# Mutating a minibinder against nitrous oxide reductase

The target is nitrous oxide reductase from Planctomycetota, possibly a single domain of it.

Target sequence: MKQHTLVAAILAPTLIVSACGEQSIEIPPTVRLGDSLCDHCNMIITDQRWATATVVRGPRGPEARLFDDFNCQVNYEAKHPDAKVLARWSHSHTSSQWMRTEKSRFLLSPNLRTPMGSKLAAFESASDAERAKVEVGGDVMTFETAWERLAAPVAPHESEHNSDHSSHPR

Starting binder: NADRAEAREYYEDRIRNYEAMMRELEAENPGVGELPEDAELPPARERARKNYKFLRKEYEEARRKLEELEA

This is the structural model for those sequences.
Amino acid sequence: MKQHTLVAAILAPTLIVSACGEQSIEIPPTVRLGDSLCDHCNMIITDQRWATATVVRGPRGPEARLFDDFNCQVNYEAKHPDAKVLARWSHSHTSSQWMRTEKSRFLLSPNLRTPMGSKLAAFESASDAERAKVEVGGDVMTFETAWERLAAPVAPHESEHNSDHSSHPR
Amino acid sequence: NADRAEAREYYEDRIRNYEAMMRELEAENPGVGELPEDAELPPARERARKNYKFLRKEYEEARRKLEELEA
Repeated sequence: MKQHTLVAAILAPTLIVSACGEQSIEIPPTVRLGDSLCDHCNMIITDQRWATATVVRGPRGPEARLFDDFNCQVNYEAKHPDAKVLARWSHSHTSSQWMRTEKSRFLLSPNLRTPMGSKLAAFESASDAERAKVEVGGDVMTFETAWERLAAPVAPHESEHNSDHSSHPR
Repeated sequence: NADRAEAREYYEDRIRNYEAMMRELEAENPGVGELPEDAELPPARERARKNYKFLRKEYEEARRKLEELEA
């Protein structure tokens, strides 16, 4: 009869508590298909290929914002211009793996059906995007061009002038 | 005028997409646009009501923007 006391189990809780409270910018956020909500349109995220994320600086460190399509992501960022973006994550259309959005290649095609109608898909490489273009058409582009194409236009409030200045600058 | 033409194409595309999405939601949820706001609904029906309201709001905004470009 002698229960050898297991006295060695006491130290674990105090050392790891500090890591629980922050989203890392080095790993993608968690998205639960069928449960997580888009932070822009408040619809349930159901298709992994269009589950995207923007990590912003919050008062307690990095915080994830989740989206069900790229146009929701772009428009959220446009409506929060003071938010500091720390990272962006997308899923590969081909492999369903998380990728860094800024390093991805994109296909914009009218023949892509997407949850909110962005018609954009992300790929690990330009060659992957070009292969998809063979199937559905469209234009292969970089992150910067994709974000520009999805952004709502800036309203042109110059209707009373510019008729006699120049043809079309810039 | 290139900027105006691009803006017109943007909102025309948005309108087409929102119309298609609303039609699909109505087909899957007959009467979704008429569900009472104060009625207690199963979670799937409540979600469909919220989604439809969002789509309609975005559709109407896109139409307003398109009209401003044509005015």

All structures and binding outcomes here are computed predictions, with no measurement behind them.

## Mutant 1

Do Y10F and F54Y leave predicted binding better or worse than in the starting design?

Prediction: Worse, so the starting design remains the incumbent. On binder helix 1, Y10 hydrogen-bonds to the backbone of target L150 and lies against A151, A152 and P153. On helix 2, F54 meets target C41. With one hydroxyl removed and another added, the mutant cannot be placed reliably, and neither mutation can be singled out.

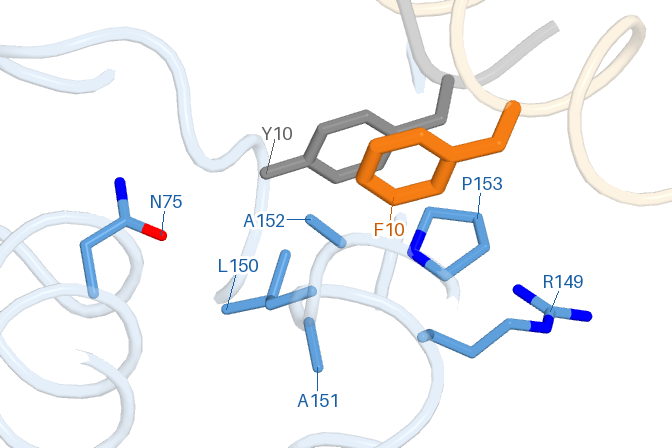
Y10F beside target N75 and R149 to P153, with the old side chain gray, the new one orange and the target's residues blue. In every panel, a dashed line is a polar contact in that particular model; a bond that most other predictions lack is treated as absent in the text.

## Mutant 2

Is D3E, near the start of helix 1, expected to make this a better binder?

Prediction: Yes, and the mutant becomes the incumbent. Binder D3 has no lasting contact, whereas E3 grazes target P156. An extra methylene extends the reach without changing the charge, but so light a touch hardly explains the gain, especially as binder R47 loses its hydrogen bond to the backbone of target N42.

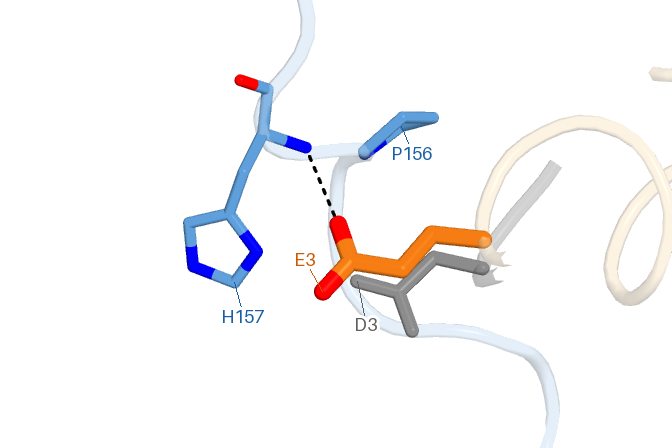
D3E near target P156 and H157.

## Mutant 3

Would R47Y with E68A, both on helix 2, be a gain or a loss for modelled binding?

Prediction: A large loss. In the incumbent, R47 rests against target I44, while E68 has no regular partner on the target. The mutant gives up both charges and finds no dependable binding position, leaving the cause unresolved.

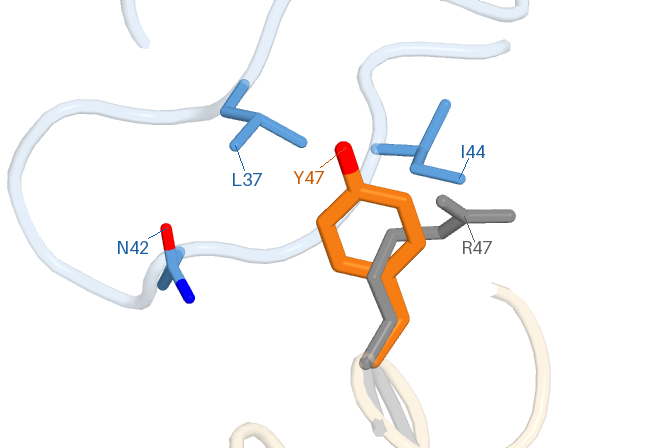
R47Y, overlaid on the earlier pose, with target L37, N42 and I44.

## Mutant 4

Do the helix 1 mutations R4E and Y11F push predicted affinity up or down?

Prediction: Sharply down. Binder R4 makes no sustained contact, and Y11 leans on target P153. The mutations reverse a charge and remove a hydroxyl while keeping the ring. Either might matter, but the resulting complex is too uncertain to tell.

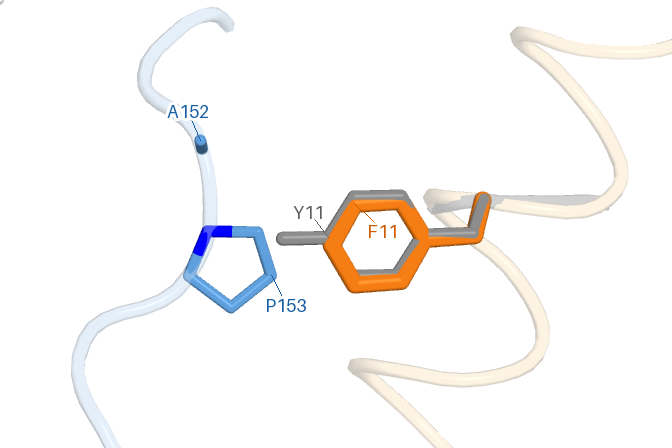
Y11F, overlaid on the earlier pose, with target A152 and P153.

## Mutant 5

Would E3K with L55V count as affinity maturation in the model?

Prediction: No, computed affinity stays about flat, and the incumbent is kept. Binder K3 loses the glancing contact of E3 with target P156. On helix 2, L55 sits against target M43, which the shorter valine only brushes. Neither contact seems decisive in this design.

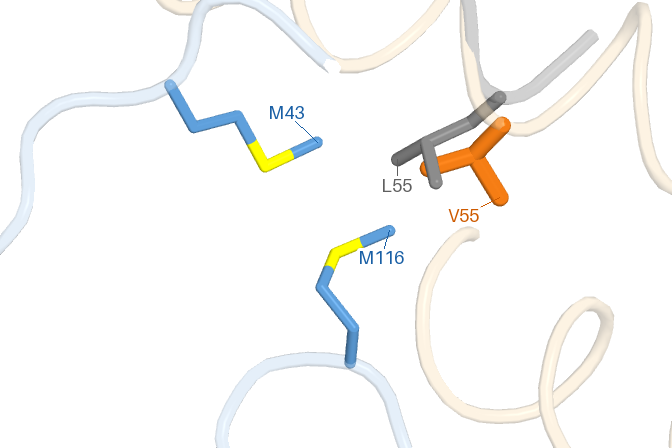
L55V beside target M43 and M116.

## Mutant 6

With R14M and F54Y, is binding expected to be better or worse than the incumbent's?

Prediction: Far worse. On helix 1, R14 hydrogen-bonds to the target backbone at M116 and G117, a job that a methionine side chain cannot do as a donor. Binder F54 lies against target H40 and C41. The mutant has no trustworthy placement. Losing the arginine is a plausible cause, although F54Y has now appeared in two losing pairs.

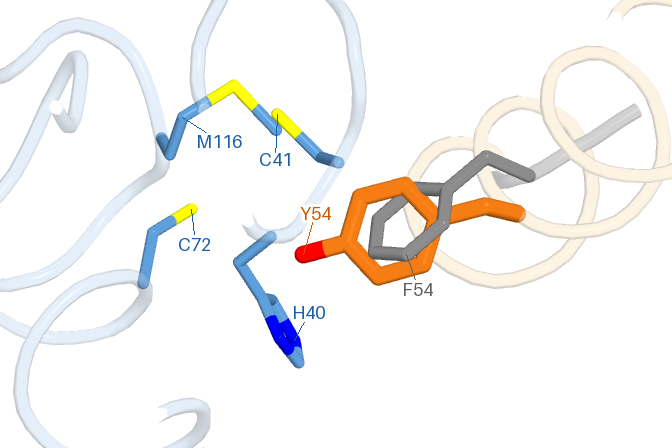
F54Y among target H40, C41, C72 and M116.

## Mutant 7

Do E24K and F54V make a better binder in the model?

Prediction: No, a much worse one. On helix 1, E24 forms a salt bridge with target R113, which lysine would tend to repel. Valine offers less surface than binder F54 for covering target H40 and C41. Both explanations are inferences, since the mutant does not dock convincingly.

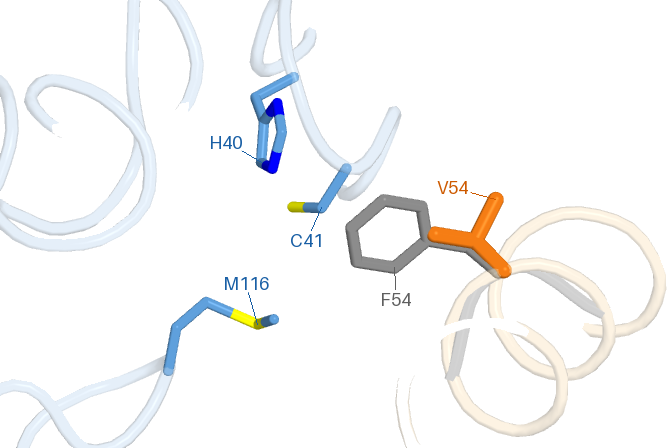
F54V, overlaid on the earlier pose, with target H40, C41 and M116.

## Mutant 8

Would Y10F with N51Q be a gain or a loss for predicted binding?

Prediction: A large gain, and both mutations join D3E in the incumbent. Binder F10 gives up the hydrogen bond to target L150 but nestles against the whole stretch from L150 to P153. On helix 2, N51 touches only target M43. The longer Q51 keeps that contact, adds target M116 and hydrogen-bonds to the backbone of P115.

The binder also shifts. Its R14 trades a hydrogen bond to the backbone of target M116 for one to N75, and its N17 switches from the backbone of target M116 to that of G117. Binder M21 gains target G117, while R47 stops leaning on target I44. Glutamine's reach is an attractive explanation, given that Y10F loses when paired with F54Y, but neither mutation is tested alone.

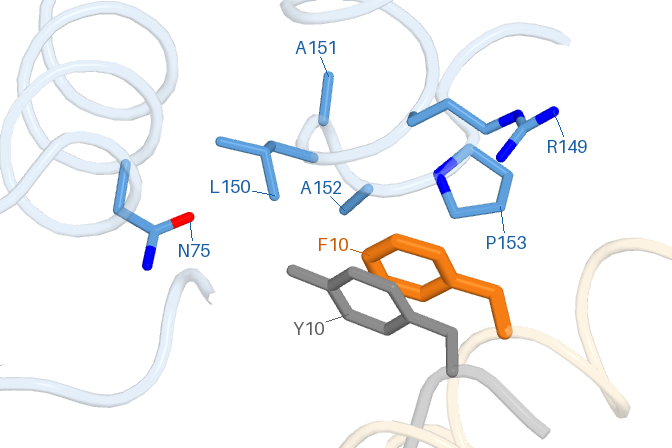
Y10F with target N75 and R149 to P153.

## Mutant 9

Which way do Y18F and K65E move computed affinity?

Prediction: Far down. On helix 1, Y18 lightly touches target N71, N75 and M116, and on helix 2, K65 has no persistent contact. No reliable complex emerges once the hydroxyl is removed and the charge reversed. These sparse contacts do not explain the loss.

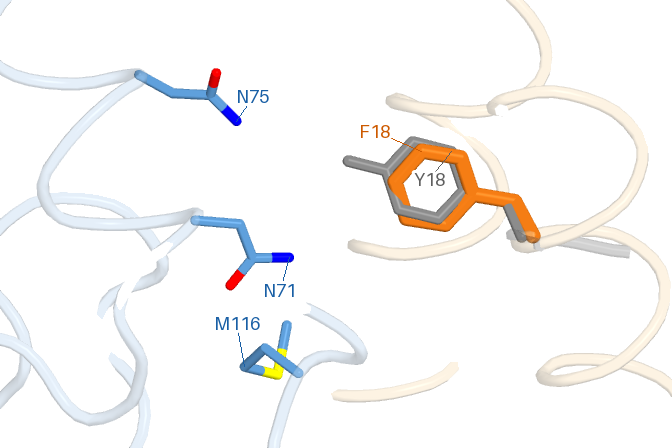
Y18F, overlaid on the earlier pose, with target N71, N75 and M116.

## Mutant 10

Are E24D and L69D expected to mature affinity?

Prediction: No, they erode it badly. Aspartate keeps the charge of binder E24 but loses the salt bridge to target R113, perhaps because it is shorter. Position 69, near the end of helix 2, has no stable contact before or after. As the binder moves, its E28 also loses target R113, its M21 leaves target G117, and its N17 bonds to the backbone of target M116 instead of G117.

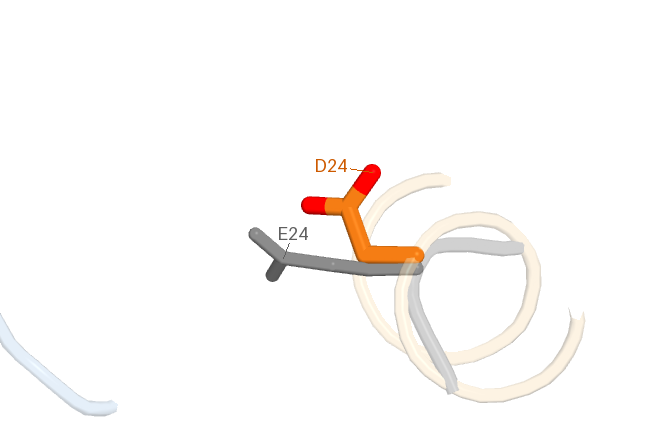
E24D, with the old binder overlaid on the new pose and no target residue near enough to draw.

## Mutant 11

Do Y18T and M21L, both on helix 1, leave modelled binding better or worse?

Prediction: Much worse. The small T18 loses the tyrosine's faint contacts. Binder M21 spans target M116 and G117, whereas branched L21 meets only M116. The pose changes, costing binder N17, E28 and R47 their respective contacts with target G117, R113 and M43. This face may need side chains with more reach.

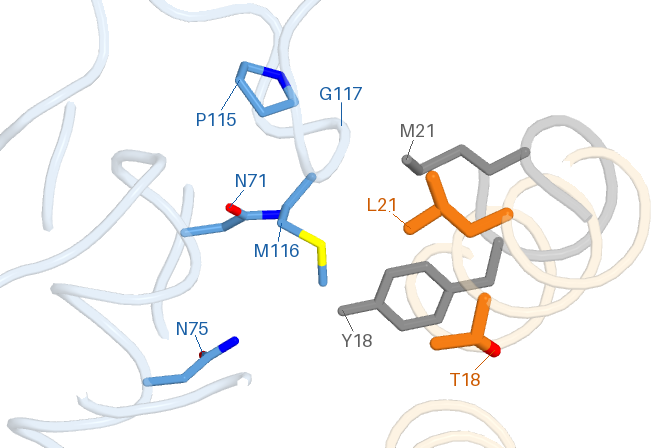
M21L and Y18T with target N71, N75 and P115 to G117.

## Mutant 12

Are R47K and F54Q predicted to make a better binder?

Prediction: No, a worse one. The incumbent's R47 lies along target M43 and hydrogen-bonds to the backbone of I44, while K47 only skims target M43 and T46. Binder F54 covers target H40, C41 and M116, but polar Q54 retains just C41. Binder R14 also loses target N75, and Q51 loses target M116. New contacts from binder L55 to target M116 and from binder E58 to target H40 apparently cannot compensate.

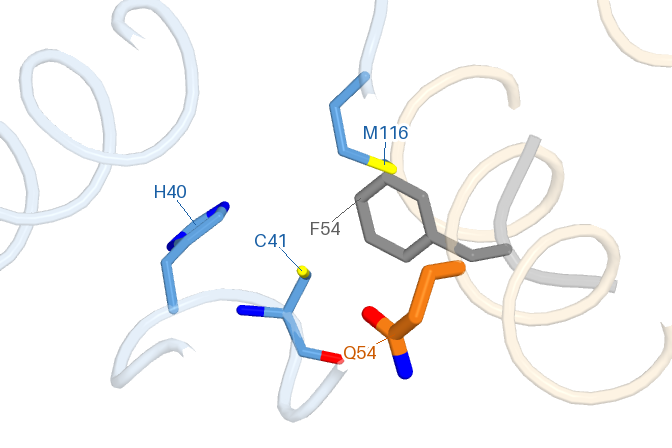
F54Q beside target H40, C41 and M116.

## Mutant 13

Would N17L with E24K, both on helix 1, bring a gain or a loss in computed binding?

Prediction: A heavy loss. Binder L17 touches target M116 but cannot reproduce the asparagine's hydrogen bond to the backbone of G117. Binder K24 loses the bridge to target R113. The binder resettles, gaining contacts through R14, Y18 and M21, while its A7 leaves target P153 and its F10 leaves target L150 and A151. The two polar links may help hold helix 1 in register.

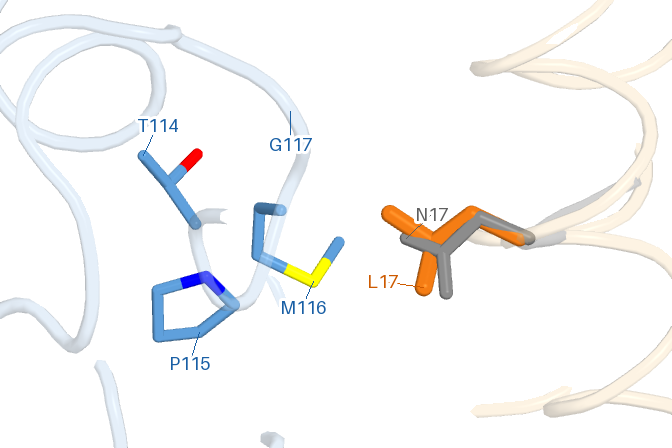
N17L, with the old binder overlaid on the new pose, beside target T114 to G117.

## Mutant 14

Do M21H and K50P send expected affinity up or down?

Prediction: Steeply down. Binder M21 covers target M116 and G117. On helix 2, K50 rests against target N42 and M43 and hydrogen-bonds to the N42 backbone. Histidine is more polar and rigid than methionine, and proline tends to break helices. Either could be why the mutant has no credible pose.

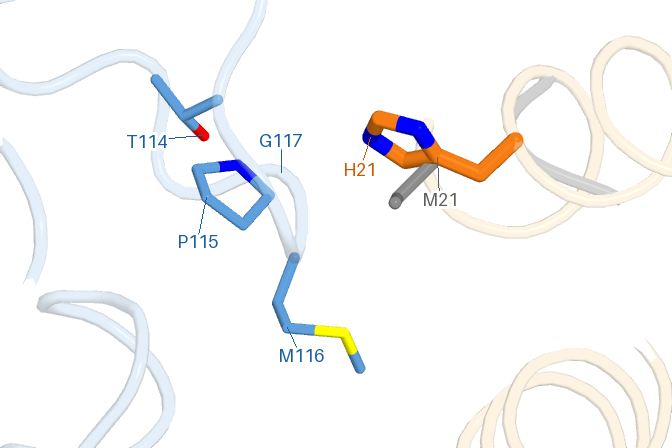
M21H, overlaid on the earlier pose, with target T114 to G117.

## Mutant 15

Would E28A with L69V be predicted to mature affinity?

Prediction: No, affinity falls a long way. Binder V69 gains a contact with target P156 that L69 lacks, but alanine removes the salt bridge from E28, on helix 1, to target R113. In the shifted pose, binder N17 and M21 both lose target G117. As in mutant 10, losing a link to R113 coincides with slipping along this loop.

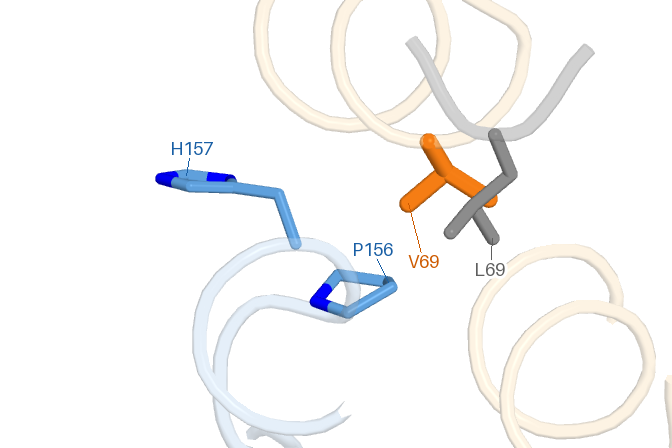
L69V near target P156 and H157.

## Mutant 16

Is predicted binding better or worse with R47N and L69F?

Prediction: Worse. Binder N47 preserves the arginine's contact with target M43 and its hydrogen bond to the I44 backbone, and also presses against I44. Position 69 stays unengaged. The binder shifts, its L55 gaining target M116 and its K50 no longer resting against target N42. The contacts give no clear reason for the decline.

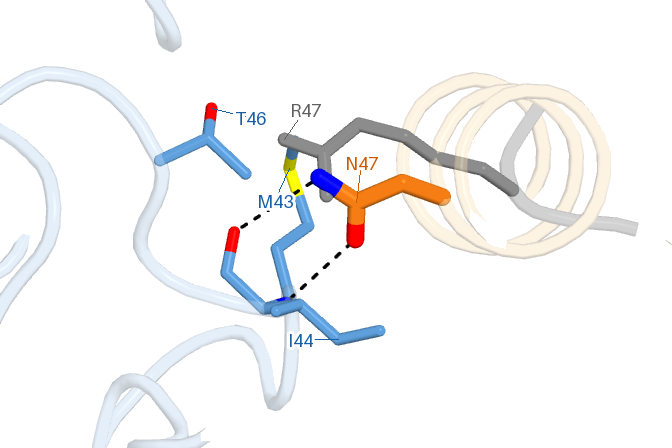
R47N beside target M43, I44 and T46.

## Mutant 17

Do R47M and K50W make this a better binder in the model?

Prediction: No, a far worse one. Binder R47 and K50 both touch target M43 and hydrogen-bond to the backbone on either side, at I44 and N42. Hydrophobic replacements remove two positive charges, and tryptophan may crowd the loop, but the mutant's placement is too doubtful to confirm this.

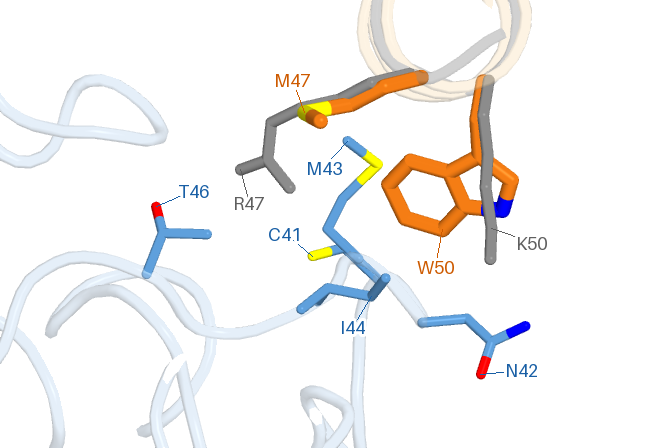
R47M and K50W, overlaid on the earlier pose, with target C41 to I44 and T46.

## Mutant 18

Would Y18F with R47Y be a gain or a loss for expected binding?

Prediction: A gain, and this mutant becomes the incumbent. Binder F18 grazes target N71 and M116 as before, with G117 replacing N75. Binder Y47 keeps target M43 but drops the hydrogen bond to I44. Elsewhere, binder N17 gains target K119, and F54 gains target C72. Binder R14, E24 and K50 lose their polar links to target N75, R113 and N42, respectively.

Closer packing may outweigh those losses. Each mutation loses earlier with another partner, R47Y with E68A and Y18F with K65E, so those partners or the surrounding sequence probably matter.

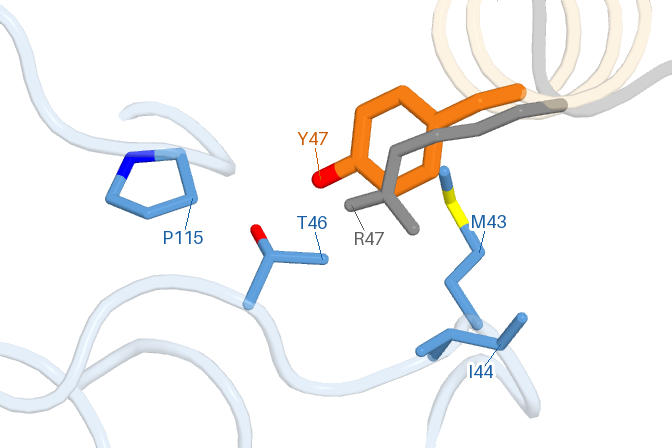
R47Y with target M43, I44, T46 and P115.

## What the predictions favor

The best design is mutant 18, which carries D3E, Y10F, Y18F, R47Y and N51Q and is predicted to bind far better than the start.

Final binder: NAERAEAREFYEDRIRNFEAMMRELEAENPGVGELPEDAELPPAREYARKQYKFLRKEYEEARRKLEELEA

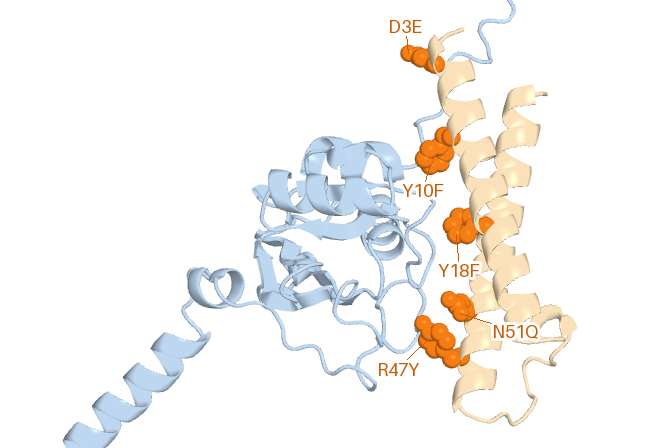
The final complex, with the target pale blue, the binder pale orange and side chains that differ from the start as orange spheres.

The predictions favor nonpolar surfaces against the target's loops, together with polar side chains that reach its backbone. On helix 1, small A7 and aromatic F10 and Y11 cover the target's L150 to P153 stretch. The donors R14 and N17 bond to the target backbone at L150 and G117, flexible M21 lies against target G117 and K119, and acidic E28 pairs with target R113. Glutamate is preferred to aspartate at binder position 3, the only mutation tested alone.

On helix 2, the ring of Y47 and the long chain of K50 meet target M43, and the amide of Q51 reaches the backbone of target P115. Aromatic F54 covers target C41, C72 and M116, and nonpolar L69 touches target P156.

The predictions disfavor shortening, removing or reversing the binder's acids at 24 and 28, losing the donors at 14 and 17, replacing M21 or F54, and putting proline or tryptophan at 50. These cautions all come from paired mutations, and a mutation that loses in one pairing can win in another.